# Binder designs against 2,3-bisphosphoglycerate-dependent phosphoglycerate mutase (*Leuconostoc*)

Target sequence: MKLYVVRHGQTIFNTLNKVQGWADTPLTKKGEKDGQEAGKRLKNVAFDVAFSSDTSRAMHTAEYILAENIHEHTKLQITPEWREYFFGSFEGGSNDVMWGAVAKEFGVAKGTPDAIAAEVQDMTAIMNKIYEVDPQHLGENATHFWQRIDAALEKLLMTQKADANVLLVTHGQLIGNLAQHYGHFIGAERPKNGAVAVFNLDGDGLQVELFNDVDTVF

Starting binder sequence: MSEKDIKLTPEESKKFVKALLKQLKSEDDKKILIDFYKELRKKGNDGFVNKGISRLGYNEITK

Predicted starting complex, target first:
């Protein structure tokens, strides 16, 4: 099957550089446009099924995408399995503080998610480090995150046709984790808001066809 | 997510929204946030603006 995976549009917390996993803020005006523009690029794709996480930012982005689609019968399914990583005590705090703490632990000079991912090249280790540096250990660890994502991917394989086109609206860390962990894709950048990734998913695994794309008309 | 979730009181939610408005630069984004908060109040949910925000995150935003 082919997964068209979209990072939700820009949100209030994105503009303020705040940690946003399970914490949720509305799409900005630009964020609404991100969804509309992603929808225009995807307008000709006949989706057999559409999913989003149960966050307002993902649901609303999915609605903007489907509203632009020429195939008017695709039903949106909302599931918590596609939530962003839960950052625990860091939720709502400064991204610079959280990523700075993680970078320090790995000896990475630049405290950004892209720099850490490029140096460490192990999303499991990065997620576990976020959990470790959390003063209250409130977040999910990598084991819990992968268990819910493995379950979601297995459900797709069991319920969808081999040639299905699937829309999935989800989050930046999750999309990067899918590409690196399952697809063995080494990317230096988190996907942009409204960017499209295309994965091929079958019984042999997941392959990256396209990542962090804001230009392709499908 | 269970007992680890922090629910804001109505007073805390108002303080949280005011603090975010001071940090925003875009008038459109301010209006979006205000309208979002007003819709929650209409539905009786003004005591919880954001599920999943931590106490440390709330304190950092509102200090």
């Amino acid at each position: 099957m082919k997964l068209y995976v979209v990072r939700h549009g820009q949100t209030i917390f994105n503009t303020l550089n705040k940690v946003q996993g399970w914490a949720d803020t509305p799409l900005t005006k630009k964020g609404e446009k991100d969804g509309q523009e992603a929808g225009k690029r995807l307008k000709n794709v006949a989706f057999d099924v559409a999913f989003s996480s149960d966050t307002s930012r993902a649901m609303h982005t999915a609605e903007y995408i489907l509203a632009e689609n020429i195939h008017e019968h695709t039903k949106l399914q909302i599931t918590p399995e596609w939530r962003e990583y839960f950052f625990g005590s860091f939720e709502g705090g400064s991204n610079d503080v959280m990523w700075g703490a993680v970078a320090k632990e790995f000896g990475v000079a630049k405290g950004t998610p892209d720099a850490i991912a490029a140096e460490v090249q192990d999303m499991t280790a990065i997620m576990n480090k976020i959990y470790e540096v959390d003063p209250q250990h409130l977040g999910e660890n990598a084991t819990h995150f992968w268990q819910r994502i493995d379950a979601a991917l297995e459900k797709l394989l069991m319920t969808q046709k081999a040639d299905a086109n699937v829309l999935l609206v989800t989050h930046g860390q999750l999309i990067g984790n899918l590409a690196q962990h399952y697809g063995h894709f080494i990317g230096a950048e988190r996907p942009k808001n409204g960017a499209v990734a295309v994965f091929n998913l079958d019984g042999d695994g997941l392959q990256v066809e396209l990542f962090n794309d804001v230009d392709t008309v499908f | 997510m269970s007992e680890k979730d922090i629910k804001l009181t109505p007073e805390e939610s108002k303080k949280f929204v005011k603090a975010l408005l001071k940090q925003l630069k875009s008038e459109d984004d301010k209006k979006i946030l205000i309208d979002f908060y007003k819709e929650l109040r209409k539905k009786g949910n003004d005591g919880f603006v954001n599920k999943g925000i931590s106490r440390l995150g709330y304190n950092e935003i509102t200090k």

Every judgement of binding on this page comes from a computer-predicted interface, and the structures are models too; nothing here was measured.

## Helices 1 and 2 against the target's residues 12–29

The first design carried D29Y + I32D + N50H, and its predicted affinity fell sharply below that of the starting binder. In the start, helix 2 of the binder placed Asp29 against the target's Ile12 and Thr28, and Ile32 against the target's Pro26, Thr28 and Lys29. Binder Asn50, in a loop, had no steady contact. The model found no reliable placement for the new design, so its contacts cannot be compared. One likely problem was I32D, which put a charge where a greasy side chain had been packing. The starting binder remained the running best.

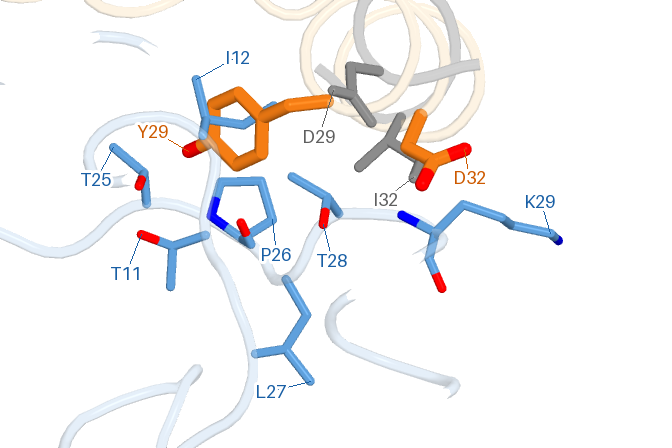
D29Y and I32D laid onto the earlier design's pose, with the old side chains gray, the new ones orange and target residues, including Ile12, Pro26, Thr28 and Lys29, blue. These views use one predicted model apiece and draw its polar contacts as dashes; some don't hold up in repeat predictions, and the text doesn't count them.

L20F + Q23R + L56G came next, again on the starting binder. Predicted binding was much reduced, and the binder settled in a different pose. Phe20 on helix 1 still met the target's Phe13 and added Ala23 and Gly92. Position 23 lost its packing on the target's Leu16, and Arg23 only grazed Gly92 and Gly93. Gly56 gave up the light contacts Leu56 had made with the target's Ser89, Pro135 and Gln136. A long, charged arginine may have suited the spot beside Leu16 poorly, but the three replacements were not separated. The running best stayed as it was.

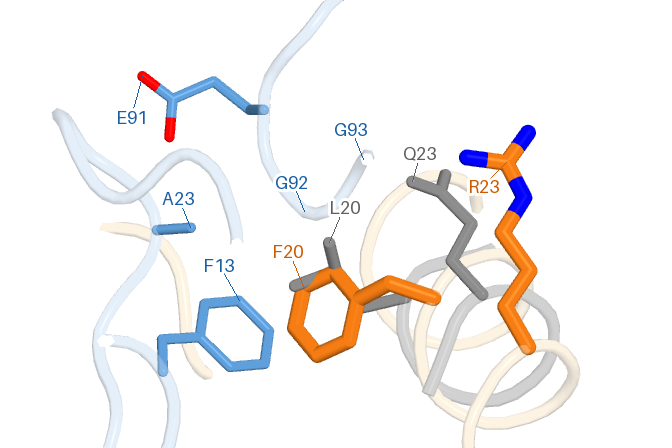
L20F and Q23R, with the old binder laid onto the new pose, near target residues Phe13, Ala23, Gly92 and Gly93.

## Helix 3 and the target's glycine-rich loop

E60Q was a single replacement on helix 3, and predicted affinity was unchanged. Glu60 had packed on the target's Gly93, and its side chain had hydrogen-bonded to the backbone of the target's Ser94. Gln60 did both. Elsewhere, binder Met1 lost its packing on the target's Trp22. Glutamine is close to glutamate in size and also polar, which probably explains why so little moved. The starting binder was kept.

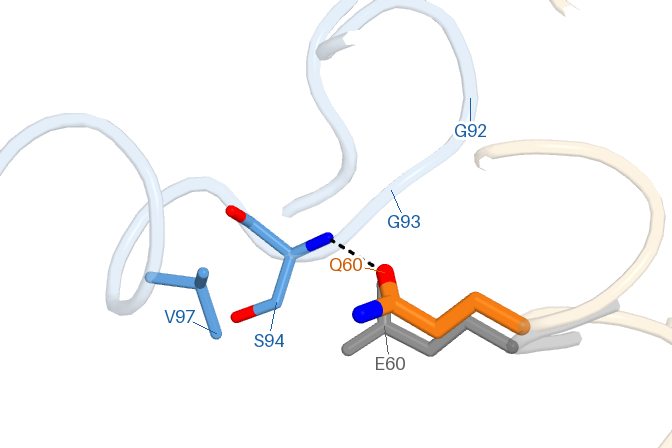
E60Q beside target residues Gly92, Gly93, Ser94 and Val97.

With E60K, the charge at the same position was reversed, and predicted binding again came out about the same. Lys60 touched the target's Ser89 and Gly93 only lightly, and the hydrogen bond to Ser94 was gone. Binder Ser54 also lost its bond to the backbone of the target's Glu91, and Met1 lost Trp22. Against that, binder Gln23 gained a hydrogen bond to the target's Lys18. These gains and losses may have offset each other. The running best did not change.

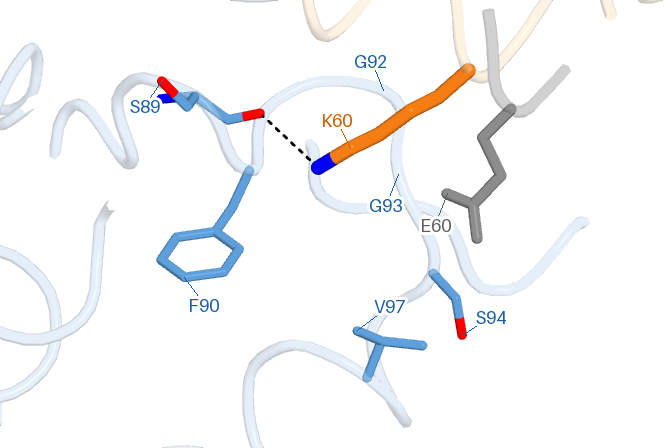
E60K beside target residues Ser89, Gly93 and Ser94.

L20F + Q23L + G57A reduced predicted binding. Phe20 packed on the target's Phe13, Leu16 and Lys18, and Leu23 kept the contact with Leu16, so helix 1 looked well filled. On helix 3, Ala57 packed on the target's Gly92, where Gly57 had only brushed Ser89, Glu91, Gly92 and Gly93. Binder Ser54 lost its bond to Glu91, and binder Glu60 lost both its packing on Gly93 and its bond to Ser94. The extra bulk at position 57 may have disturbed these neighbors, though no design tested it alone. The starting binder was still the running best.

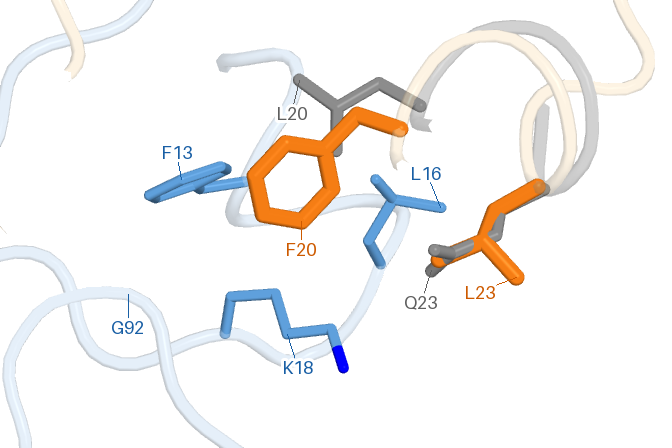
L20F and Q23L beside target residues Phe13, Leu16, Lys18 and Gly92.

## Around the target's Asp54, Phe13 and Gly93

D28E + K51R + L56R raised predicted affinity, and this design became the running best. On helix 2, Asp28 had barely reached the target's Lys29, while the longer Glu28 packed on it. In the loop, Arg51 formed a salt bridge with the target's Asp54, although it also sat near the like-charged Arg83. Arg56 made only light contacts, with the target's Ser89, Phe90, Val97 and Pro135. There were losses too: Met1 left the target's Phe86, and Glu60 left Gly93 and Ser94. Opposite charges meeting at Lys29 and Asp54 are a plausible reason for the gain, but the three replacements arrived together.

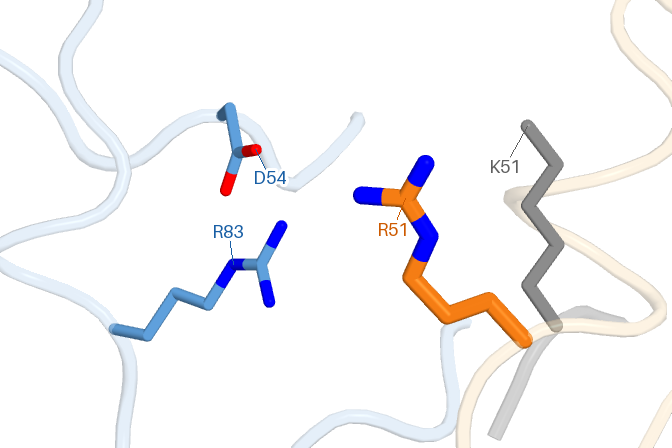
K51R beside target residues Asp54 and Arg83.

F16Y, made on that new running best, left predicted affinity unchanged. Tyr16 on helix 1 still packed on the target's Phe13, and its side chain added a hydrogen bond to the backbone of Gly92. Binder Glu60 regained its bond to Ser94, and Phe36 picked up the target's Thr25. Binder Asp29 lost Thr28, Ile32 lost Lys29, and Ile61 exchanged Phe13 for Lys18. Tyrosine keeps the aromatic ring, so the main contact could survive the swap. The replacement was not carried forward at this point.

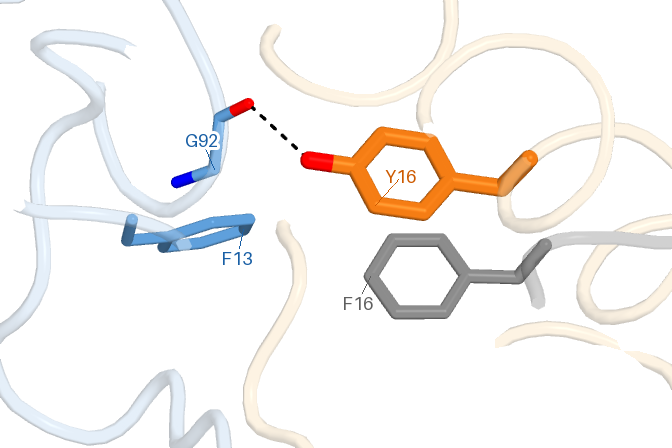
F16Y beside target residues Phe13 and Gly92.

E60N lowered predicted affinity. Glu60 had made light contacts with the target's Gly93 and Ser94, and Asn60 made equally light ones with Ser89 and Gly93. The larger change was at binder Ser54, which lost its packing on Ser89 and its hydrogen bonds to the backbone of Ser89 and Glu91. Met1, Arg56 and Ile61 gained contacts with the target's Phe86, Pro135 and Lys18, respectively. The loss of the Ser54 bonds is the likeliest reason for the drop. The running best was kept.

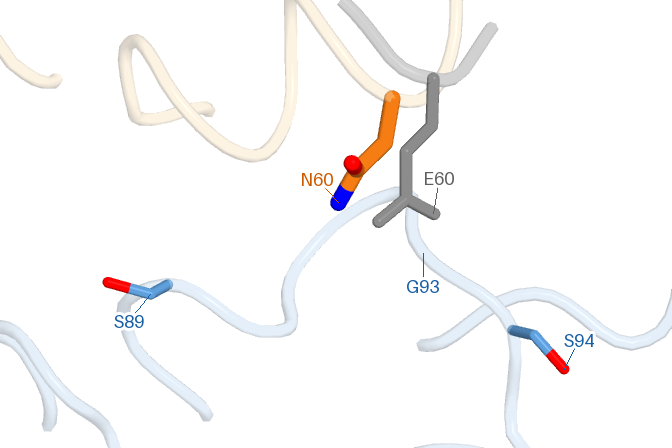
E60N beside target residues Ser89, Gly93 and Ser94.

## Helix 2 beside the target's Pro26 and Lys29

F16Y + F36E + V49I improved predicted binding and became the running best. Tyr16 now touched the target's Phe13 only lightly. On helix 2, Phe36 had packed on the target's Pro26 and Ser56, and Glu36 kept Pro26 alone. In the loop, Ile49 lost Val49's faint contact with Asp24. The one gain was binder Ile61 packing on Lys18. F16Y alone had made no difference, so the benefit probably needed at least one of the other two replacements. The contacts, thinner overall, do not explain it.

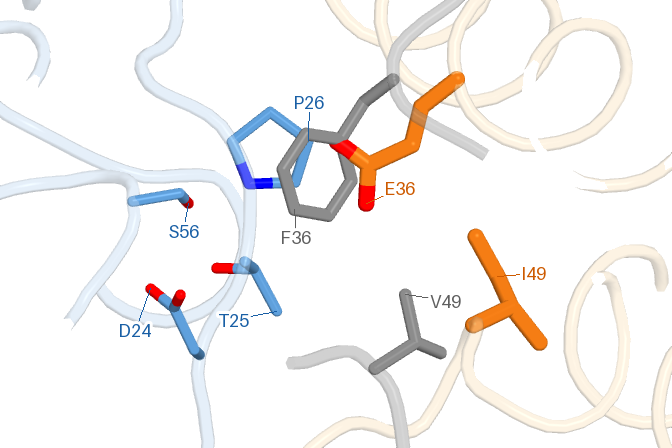
F36E and V49I beside target residues Asp24, Thr25, Pro26 and Ser56.

E28Y, a single replacement on helix 2, reduced predicted binding. Tyr28 packed on the target's Lys29 just as Glu28 had, and no other contact was seen to change. What disappeared was a negative charge facing a positive one, which may be why the tyrosine fared worse. Glu28 stayed in the running best.

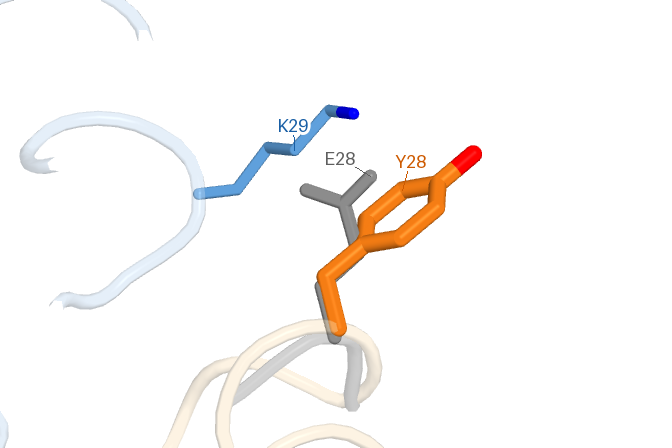
E28Y beside target residue Lys29.

L24N + E28N + R56Q cut predicted affinity heavily, and the pose shifted. In the loop after helix 1, Leu24 had packed on the target's Ile12 and Leu16, and Asn24 kept only Leu16. Asn28 lost Lys29, and Gln56 lost the target's Ser89. Binder Gln23 also came away from Leu16, and Ile61 from Gly92. Losing the charge opposite Lys29 may have contributed, but the replacements cannot be told apart. The running best held.

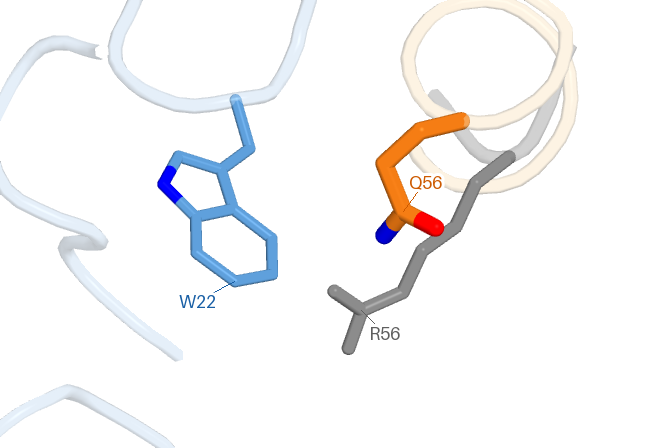
R56Q, with the old binder laid onto the new pose, near target residue Trp22.

## Helix 3 and the loop before it

E60Q returned, this time on the current running best, and predicted affinity dropped sharply. Gln60 hydrogen-bonded to the backbone of the target's Ser94, where Glu60 had made only light contact with Gly93 and Ser94. Binder Ile53 also gained packing on the target's Phe13. Nothing in these contacts explains so large a fall, especially as the same swap had been neutral in the starting binder. Glu60 was retained.

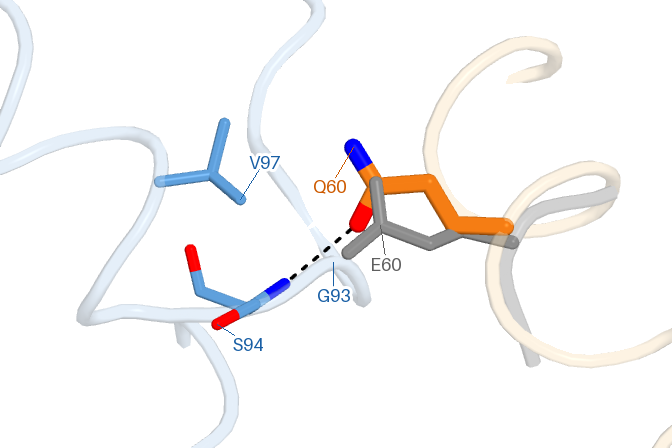
E60Q beside target residues Gly93, Ser94 and Val97.

E36T + I53V + R56I brought a large fall in predicted affinity and a shifted pose. Thr36 still packed on the target's Pro26. Ile53 had packed on the target's Gly92, but the smaller Val53 only brushed Trp22. Ile56 lost Arg56's contact with Ser89, and binder Ile61 also lost Gly92. Met1 picked up the target's His144 instead. Less greasy surface at position 53 may have weakened the hold on the glycine-rich loop, though the trio was not split. The running best was unaltered.

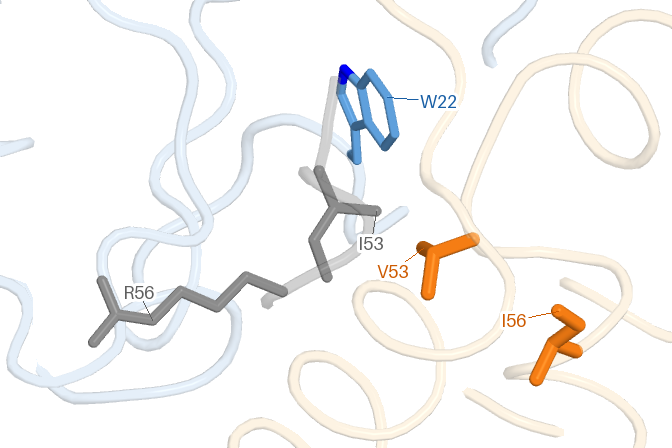
R56I and I53V, with the old binder laid onto the new pose, near target residue Trp22.

E36K + R51V + E60N was also predicted to bind far more weakly, and the model gave no trustworthy placement. In the running best, Glu36 packed on the target's Pro26, Arg51 shared a backbone-to-backbone hydrogen bond with Asp24, and Glu60 lightly touched Gly93 and Ser94. Valine removed a positive charge from a region that includes the target's Asp54, which may have hurt. The combination leaves the blame undivided, and none of it was adopted.

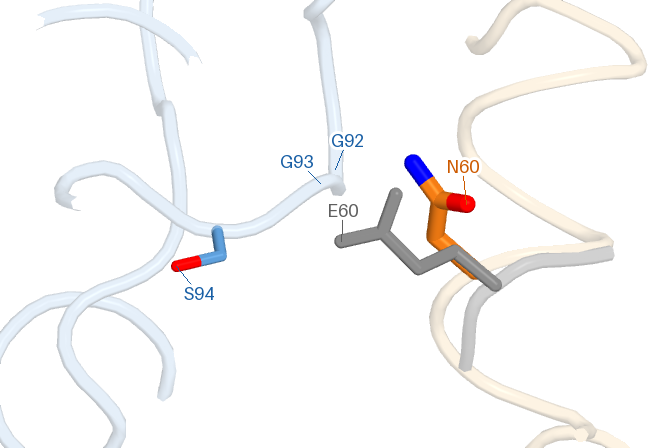
E60N laid onto the earlier design's pose, near target residues Gly92, Gly93 and Ser94.

## The turn after helix 1 and the loop at the target's Trp22

L24A, a single replacement, raised predicted affinity and became the running best. Leu24 had packed on the target's Ile12 and Leu16, and Ala24 had no steady contact at all. Its neighbors took over: binder Lys25 packed on Thr15 and Leu16, and Leu33 on Ile12. The price was Leu20's contact with Phe13, Gln23's hydrogen bond to Lys18 and Asp29's packing on Thr28. The smaller side chain may have made room for this rearrangement.

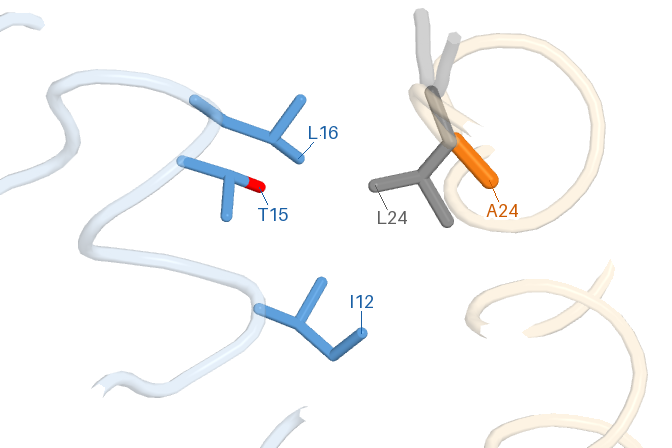
L24A beside target residues Ile12, Thr15 and Leu16.

D29L + I49T + E60V sent predicted affinity down steeply, with no dependable pose. Asp29 had packed on the target's Ile12, Ile49 had made slight contact with Asp24 and Pro26, and Glu60 had done the same with Gly93 and Ser94. Two of the replacements swapped an acidic side chain for a greasy one, which may have suited this edge badly. Which of the three mattered most is unknown. The running best stood.

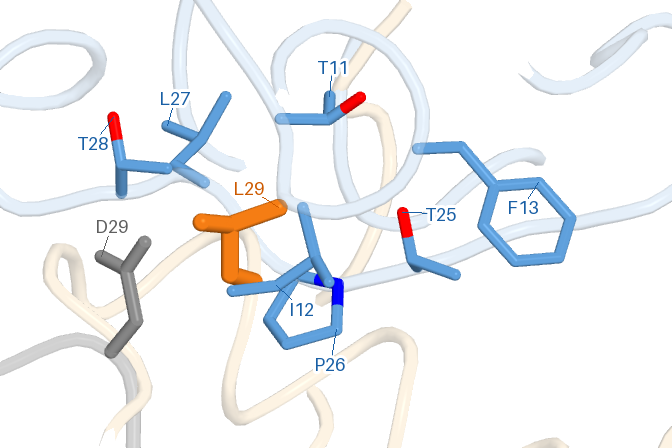
D29L laid onto the earlier design's pose, near target residues Ile12, Pro26 and Thr28.

R51Y + G52L + G57K also greatly reduced predicted binding, again without a reliable pose. Arg51 and Gly52 had lightly touched the target's Trp22 and Ala23, with Arg51 also near Asp24 and Gly52 near Glu91. Gly57 had lain along Ser89 to Gly93. Large side chains at two glycine positions may have crowded the interface, but the loss of Arg51 could equally have contributed. The L24A design therefore remained the running best and finished as the overall best, with predicted affinity far above the starting binder's.

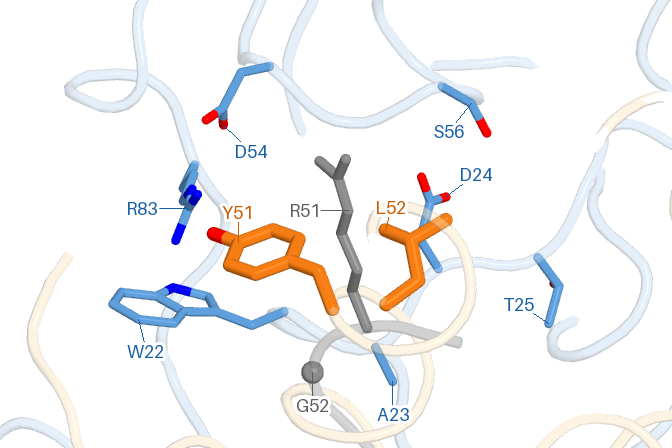
G52L and R51Y laid onto the earlier design's pose, near target residues Trp22, Ala23, Asp24 and Asp54.

Final binder sequence: MSEKDIKLTPEESKKYVKALLKQAKSEEDKKILIDEYKELRKKGNDGFINRGISRRGYNEITK

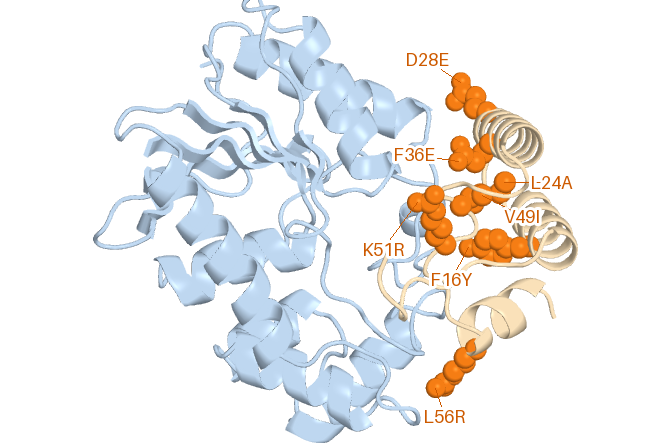
The whole final complex, with the target pale blue, the binder pale orange and the side chains that differ from the start shown as orange spheres.

## What this target wants from a binder

The predictions favor a greasy patch on helix 2, with binder Ile32 on the target's Pro26 and Thr28 and Leu33 on Ile12. Position 24 is best kept small: alanine helped on its own, letting Lys25 and Leu33 make the contacts. Position 28 favors glutamate facing the target's Lys29, since tyrosine alone was worse there. Position 36 tolerates glutamate beside Pro26, and position 16 accepts either phenylalanine or tyrosine near Phe13.

At the target's glycine-rich loop, the final model relies on Ser54 for hydrogen bonds to the backbone of Ser89 and Glu91, and on Ile53 and Ile61 for packing on Gly92. Glu60 is the safest choice at its position: no replacement there improved predicted binding, although glutamine and lysine were neutral in the starting binder.

Other lessons are less certain because the replacements came in groups. Arginine at position 51 was part of an improvement, while valine and tyrosine there appeared only in much poorer designs. Arginine at position 56 has similar support. It also seems wise to avoid a charge at position 32, a greasy or aromatic side chain at position 29, and added bulk at Gly52 or Gly57.